Designing a minibinder for ribosomal protein L14

The target is ribosomal protein L14 from Vermamoeba vermiformis.

Target sequence: MLQHESRVTIVDNSGAKKVMVIQKLGGSNKGLVRQGQVAVVVVKDSDLTRKKTHRSTIHRALVIRSKISLPRTNTFRIRFDETAAILVNKKNLPLGSRIRGPVLQELCEKFPFIGTLSQVII

Starting binder sequence: MEEKLIKIVKKALGEKAKDVDKILFDFYEDDDIYKLAIAVKFKNGNIFYIEVKSDGDKIRISRGGDIKLSKEIKKELKEVFKELIKLQ

In silico complex, binder last:
């Protein structure tokens, strides 16, 4: 495993803390995952009390923040210093009930449930 | 703690505080870094965004939007941020 070093922080309350991307779904397998992309991931760090999301389990993750700078409104540009994702099932529904940190309004439009799980929508 | 943050943000906004629709905040940890996200939504739909984060022993503040933060406001935000970390 020579080139799969992308660690992604899980920012929901599903039990997983860190995952590694195995495969991107619905697109190129090249490069970093982008906001709005779903990827197959393996859990690398987790809450010890949640068995479904413990280390080495395989899940789908929806990326909600990325390091790629995205222009937004005329009032500011935003770029995140970490790639963050949440776990989803095969129907792209969330495994957790809470997303920590800000989410972009554009992502909430694509996946309406994100707005209901987030406290800060920008 | 929420009340302290609202007072600090309104002080930073000055006259623009009357145009605020809502203030949202979230304190969280992301990749072993504590962060405080604050979004000020104005009645006209504009957003002013503040992020306070830990960086080792330092606390860094970044902003999105046209409102500048004075040294006093930055100091107050850092103090509230330190208090939030202690409550963890």
């Amino acid at each position: 495993m020579l080139q799969h070093e992308s660690r992604v922080t899980i920012v929901d309350n599903s039990g997983a803390k860190k995952v590694m991307v195995i495969q991107k779904l619905g697109g190129s397998n090249k490069g970093l995952v982008r906001q709005g992309q779903v990827a197959v991931v393996v859990v690398k760090d987790s809450d010890l009390t949640r068995k479904k999301t413990h280390r080495s389990t395989i899940h789908r993750a929806l990326v909600i923040r990325s390091k790629i700078s995205l222009p937004r409104t005329n009032t500011f540009r935003i770029r995140f210093d970490e790639t963050a994702a949440i776990l989803v099932n095969k129907k792209n529904l969330p495994l957790g009930s809470r997303i920590r940190g800000p989410v972009l309004q554009e992502l909430c439009e694509k996946f309406p449930f994100i707005g209901t799980l987030s406290q800060v929508i920008i | 703690m929420e009340e302290k943050l609202i007072k600090i943000v309104k002080k930073a906004l000055g006259e623009k505080a009357k145009d605020v629709d809502k203030i949202l905040f979230d304190f969280y940890e992301d990749d072993d870094i504590y962060k405080l996200a604050i979004a000020v939504k104005f009645k006209n739909g504009n957003i002013f965004y503040i992020e306070v984060k830990s960086d080792g022993d330092k606390i860094r503040i970044s902003r999105g939007g046209d409102i500048k933060l004075s040294k006093e406001i930055k100091k107050e935000l850092k103090e509230v941020f330190k208090e939030l970390i202690k409550l963890q």

All structures and outcomes here come from computational prediction, not measurement, and real binding may differ.

The starting binder is the first reference, the design against which a trial is judged. What happens when it receives K35->R and I47->W?

Prediction: The pair is strongly deleterious, and the reference stands. Binder K35, on the second strand, only grazes target E82, while I47, on the third, rests against target F76 and I122. The mutant cannot be placed reliably on the target. Arginine keeps the charge of lysine, so the much bulkier tryptophan is the likelier culprit, although this trial cannot separate them.

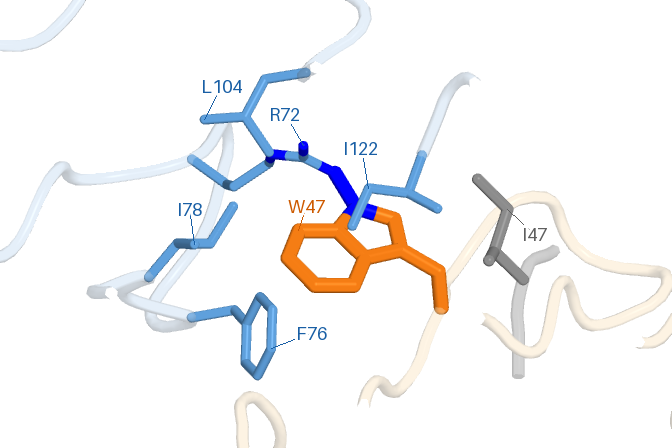
Binder I47->W near target F76, I78 and I122, with the old side chain gray, the new one orange and target residues blue. Here and below, any dashes link polar atoms that lie close in one sampled model; a bond that most other predictions lack is treated as absent in the text.

How does L24->T, on the binder's first strand, fare?

Prediction: Affinity is expected to rise, and the mutant becomes the reference. Leucine lies against target V120, whereas threonine only brushes Q119 and V120. Binder D31 also stops leaning on target K18, and binder K41 loses its hydrogen bond to the backbone of target I121. Threonine generally suits strands, but the contacts do not explain the gain.

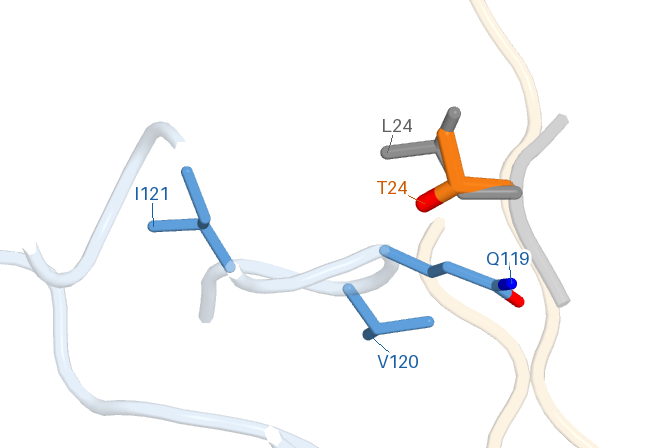
Binder L24->T beside target Q119, V120 and I121.

What do F25->W, Y28->W and K35->R do together?

Prediction: They are highly beneficial, and all three enter the reference. On the binder's first strand, position 25 stays marginal to target Q119 and V120, while W28 covers target R100, G101 and P102 as tyrosine did. Its larger ring may fit that flat stretch better. Binder K35, by now paired with target D81, gives way to an arginine that forms salt bridges with both D81 and E82. Binder T24 settles against target V120, though binder D31 approaches the like-charged target D45. No single mutation can be credited from this trial.

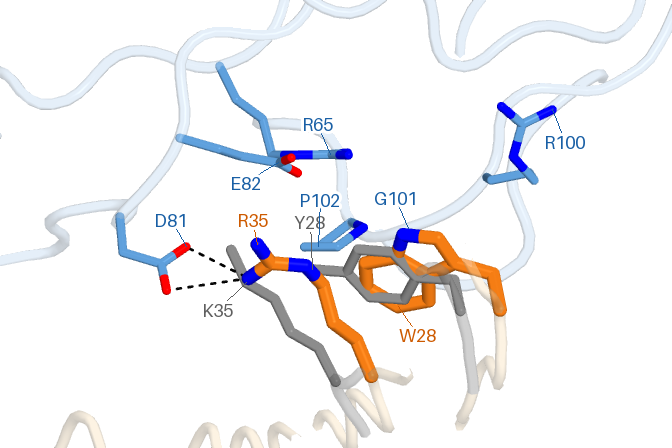
Binder Y28->W and K35->R with target D81, E82, R100, G101 and P102.

What follows from A39->N, on the binder's second strand?

Prediction: It is expected to hurt badly and is dropped. The alanine sits at the fringe of target V120, I121 and I122, and with asparagine no dependable complex emerges. A larger, polar amide probably finds too little room and few hydrogen-bond partners among these hydrophobic side chains.

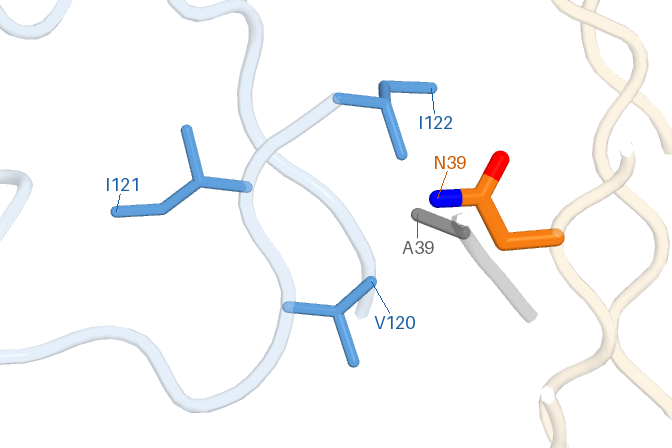
Binder A39->N facing target V120, I121 and I122.

How does the reference respond to W28->Y, A39->V and Y49->L?

Prediction: Computed affinity is much lower, so none is kept. Binder Y28 still covers target R100 to P102, and V39 presses more closely on V120 and I122. On the third strand, however, Y49 lay against target P102 and I122, and leucine makes no lasting contact. Binder D30 reaches target V11, but T24 leaves target V120 and A37 leaves target P102. The losses around that proline may outweigh the gains.

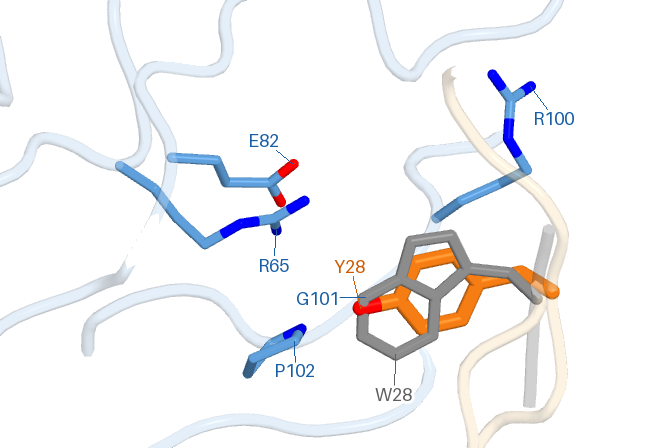
Binder W28->Y beside target R100, G101 and P102.

What about A37->R, E51->M and K53->L?

Prediction: This set is severely deleterious and is discarded. Binder A37, on the second strand, sits against target P102. On the third strand, E51 lies near the like-charged target D81, and K53 forms a salt bridge with it. The mutant has no trustworthy binding mode. Crowding by the arginine and loss of the salt bridge are both plausible causes.

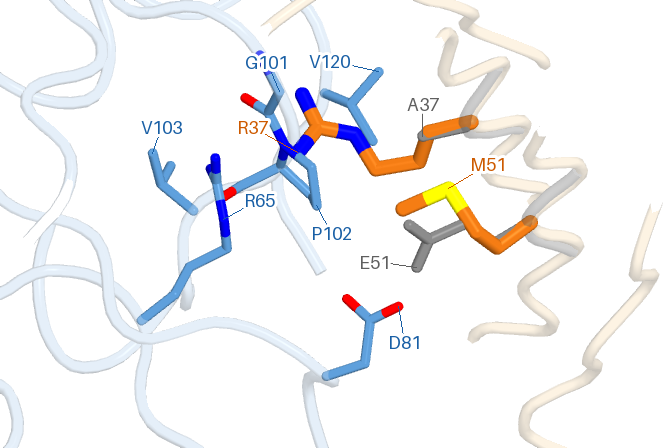
Binder A37->R and E51->M near target D81 and P102, with the variant laid onto the earlier design's pose.

Where do D26->L, Y49->F and G64->V lead?

Prediction: Expected affinity falls sharply, leaving the reference in place. Binder D26, on the first strand, forms a salt bridge with target R98, hydrogen-bonds to the G101 backbone and lies against Q119. Leucine can make neither polar bond. Binder position 49 also loses its hydroxyl, and the loop glycine that skims target F76 gains bulk. The complex becomes too uncertain to interpret, with D26->L a reasonable suspect.

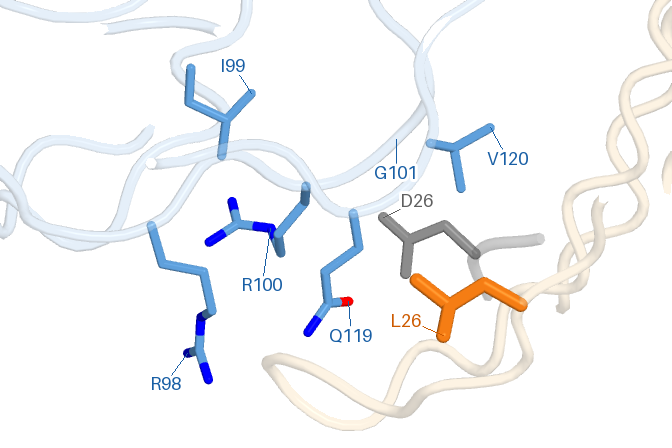
Binder D26->L with target R98, G101 and Q119.

What is the effect of D26->Q, W28->I and D30->E, all on the binder's first strand?

Prediction: They are expected to hurt greatly and are not retained. No convincing arrangement with the target is found. Glutamine removes the charge that pairs with target R98, and isoleucine removes the ring over R100 to P102. Binder D30 bridges to target R100 close to the acidic E82, so a longer acid could alter that balance. Any of these might contribute.

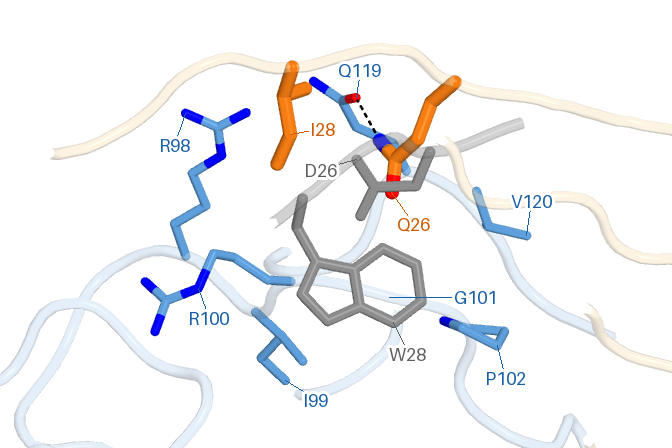
Binder D26->Q and W28->I along target R98 to P102.

What does R60->K, on the binder's fourth strand, do?

Prediction: It is neutral, and the reference keeps its arginine. Neither side chain contacts the target consistently, and the charge is conserved, which probably explains why so little changes.

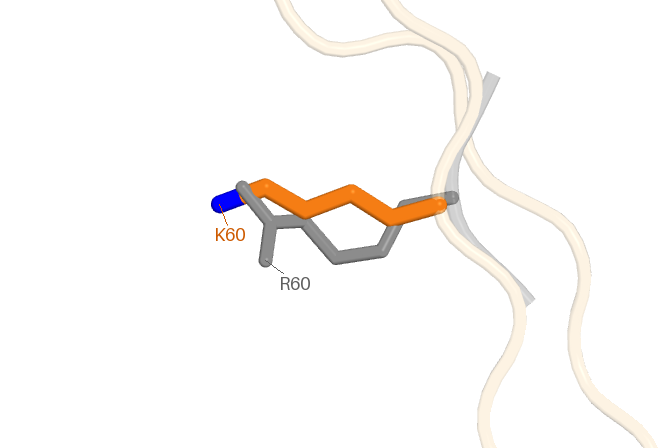
Binder R60->K, with no target residue close enough to be drawn.

How do W28->E and D30->Y work out?

Prediction: Modelled affinity drops steeply, and both are rejected. The mutant has no well-defined position on the target. Glutamate could in principle pair with target R100, but it gives up the broad surface that tryptophan lays over R100 to P102. Tyrosine, meanwhile, cannot reproduce binder D30's salt bridge to R100. Simply having a ring and an acid in this region seems insufficient.

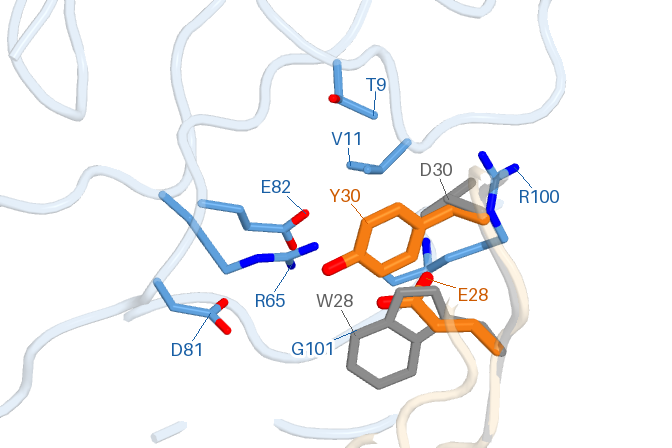
Binder W28->E and D30->Y near target E82, R100 and G101, with the variant laid onto the earlier design's pose.

What comes of combining W28->Y, R35->K and Y49->L?

Prediction: The combination is deleterious, so the reference is unchanged. Binder Y28 keeps target R100 and G101 but misses P102, and L49 keeps I122 but also misses P102. Binder K35 pairs with target E82 and lets go of D81. Binder E51 is no longer close to D81, but that relief apparently cannot offset the thinner contacts.

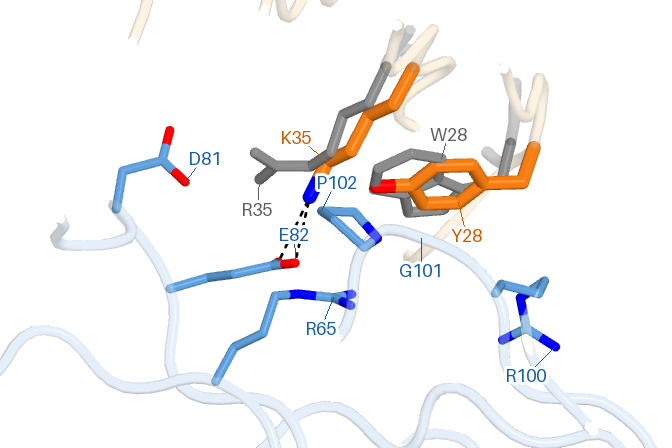
Binder W28->Y and R35->K with target D81, E82, R100, G101 and P102.

And if the binder takes E29->R, R35->F and Y49->S?

Prediction: A large loss of affinity is expected, and the three are set aside. Binder E29, on the first strand, is only just in reach of target R100, where an arginine could be repelled. Phenylalanine cannot form salt bridges with target D81 and E82, and serine is probably too small to span P102 and I122. With no credible complex to inspect, the blame cannot be divided.

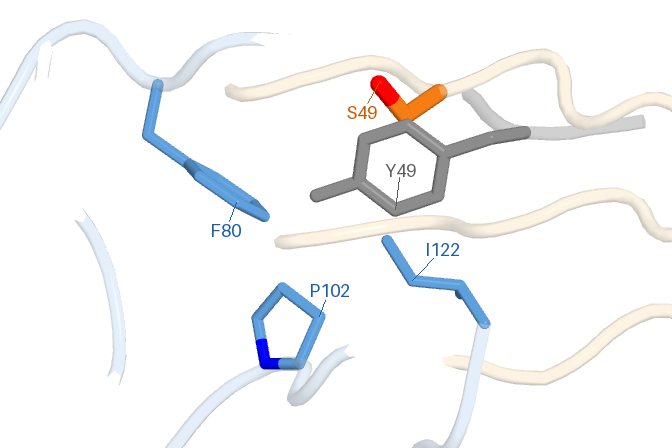
Binder Y49->S near target F80, P102 and I122.

What happens with E51->P and R60->K?

Prediction: The pair is expected to help, and both mutations join the reference. Proline removes the binder's negative charge beside target D81 without making a lasting contact itself, and K60 remains away from the target. Binder Y49 now reaches target I78, while in a binder loop R63 meets target F76 and D66 hydrogen-bonds to target T73. Binder T24 slips off target V120, and D31 moves away from target D45. Since R60->K alone was neutral, the proline probably drives the gain, perhaps by easing repulsion or reshaping the third strand.

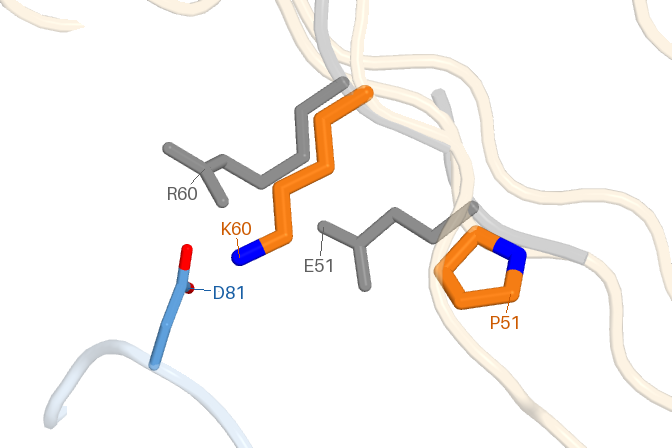
Binder E51->P and R60->K, with target D81.

How does this reference take D26->H?

Prediction: The mutation is strongly deleterious and is not adopted. Histidine touches target G101, Q119 and V120, but the salt bridge to R98 and the hydrogen bond to G101 disappear, and the binder shifts. Binder A39 gains target I122 and I47 gains F76 and I78, while D30 leaves target T9 and D31 loses its salt bridge to target K18. The aspartate appears to hold the binder in register in a way that extra hydrophobic contact cannot replace.

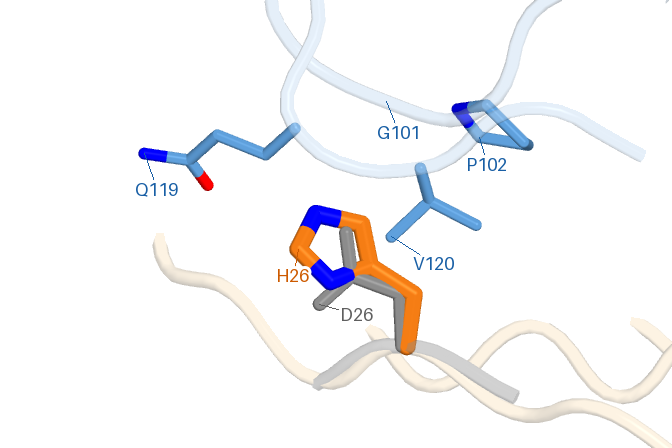
Binder D26->H near target G101, Q119 and V120, with the old binder laid onto the new pose.

What does A37->Q do?

Prediction: Computed affinity is far lower, and alanine stays. Its methyl group rests against target P102, whereas the glutamine mutant cannot be docked with any certainty. A long polar side chain probably does not fit the space, which may also have been a problem for arginine here.

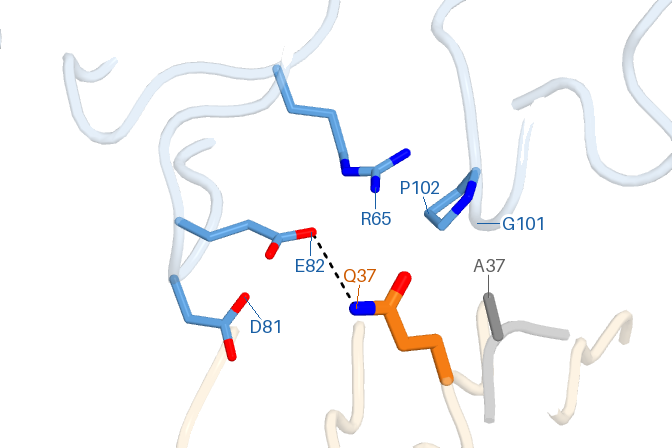
Binder A37->Q near target G101 and P102.

What about A37->V at the same position?

Prediction: Valine is expected to hurt, though less than glutamine, and is not kept. It retains target P102 and adds V120, but binder D66 loses its hydrogen bond to target T73. Even modest extra bulk may nudge the binder's sheet enough to cost a contact elsewhere.

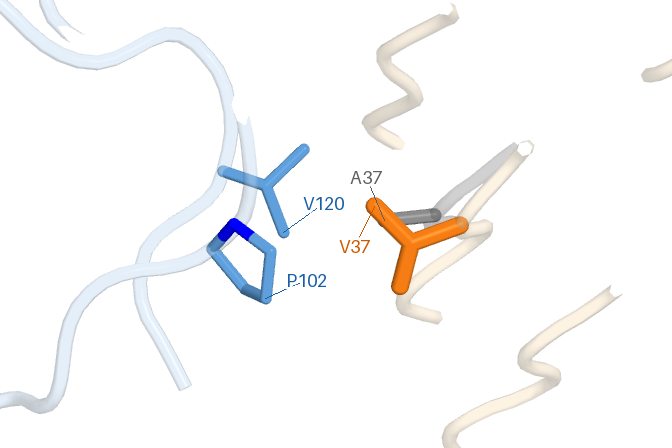
Binder A37->V with target P102 and V120.

How do W28->Y and R63->I fare together?

Prediction: They are markedly deleterious, and the reference holds. Binder W28 covers target R100 to P102, and the long side chain of R63 lies against target F76. The mutant's placement is unresolved. A shorter, branched isoleucine may suit the loop poorly, but the smaller ring could share the responsibility.

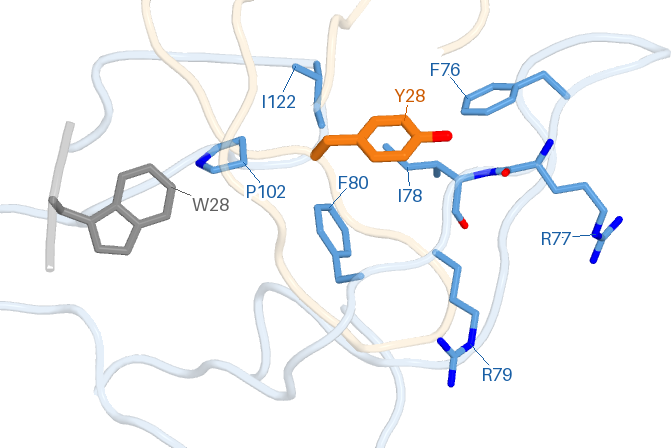
Binder W28->Y with target F76 to F80, P102 and I122, the variant laid onto the earlier design's pose.

What is the result of I47->F?

Prediction: Affinity is expected to be lower, so isoleucine remains. Both side chains meet target I122, and the ring finds no new partner, while binder D30 loses touch with target T9. The contacts say little about why, but together with the earlier tryptophan trial this suggests that aromatic bulk fits poorly here.

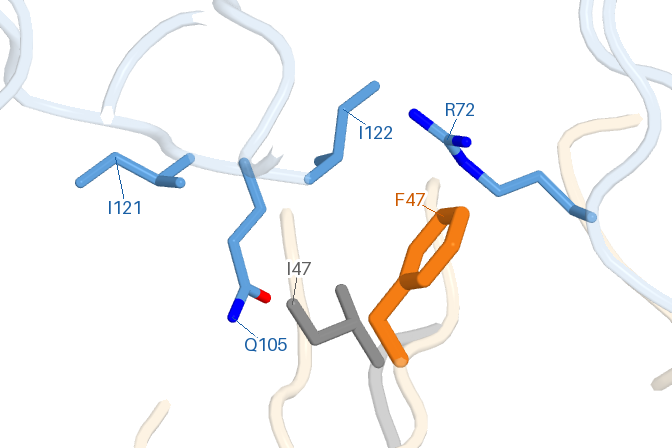
Binder I47->F near target I121 and I122.

What does W28->Y do on its own?

Prediction: It is deleterious, and tryptophan is retained. Tyrosine covers the same target residues, R100 to P102, yet binder Y49 loses target I78, R63 loses F76 and D66 loses T73. The larger ring may seat the binder so that these distant contacts can form. This comparison isolates the preference for tryptophan and suggests that R63->I added to the heavier loss when the two were paired.

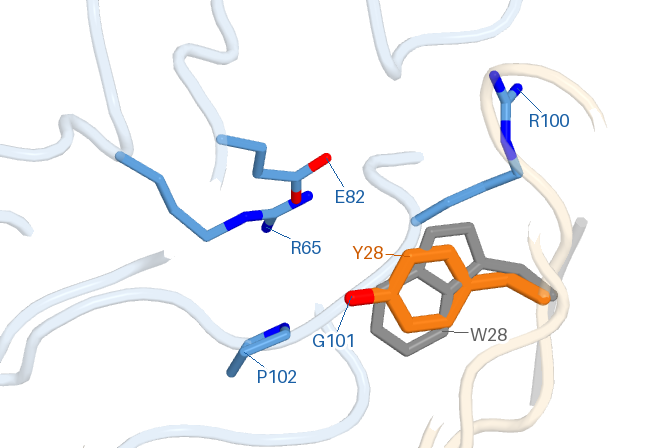
Binder W28->Y over target R100, G101 and P102.

The best design overall carries L24->T, F25->W, Y28->W, K35->R, E51->P and R60->K. Its predicted affinity is far higher than that of the starting binder, and its interface is modelled with confidence.

Final binder sequence: MEEKLIKIVKKALGEKAKDVDKITWDFWEDDDIYRLAIAVKFKNGNIFYIPVKSDGDKIKISRGGDIKLSKEIKKELKEVFKELIKLQ

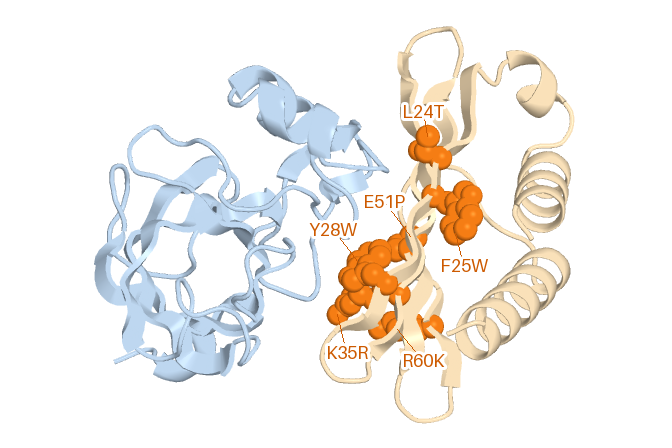
The whole final complex, with the target pale blue, the binder pale orange and the side chains that differ from the start as orange spheres.

For this target, the predictions favor a binder sheet anchored on target R98 to P102. They favor aspartate at binder position 26, bonding to target R98 and the G101 backbone, and tryptophan at 28, lying over R100 to P102. Beside these, the preferred pattern is alanine at binder positions 37 and 39, isoleucine at 47 against target I122, and tyrosine at 49 spanning I78, P102 and I122, although replacements for that tyrosine were tested only in combinations.

Around this core, the favored design matches charges: binder R35 with target D81 and E82, K53 with D81, D30 with R100, and D31 with K18. Its loop residues R63 and D66 add contacts with target F76, T73 and T75. Threonine at binder position 24 and proline at 51 are also favored, for less certain reasons. The predictions argue against replacing the aspartate at 26, shrinking the ring at 28, enlarging 37 or 39, putting an aromatic at 47 and, more tentatively, leaving an acid at 51 next to target D81.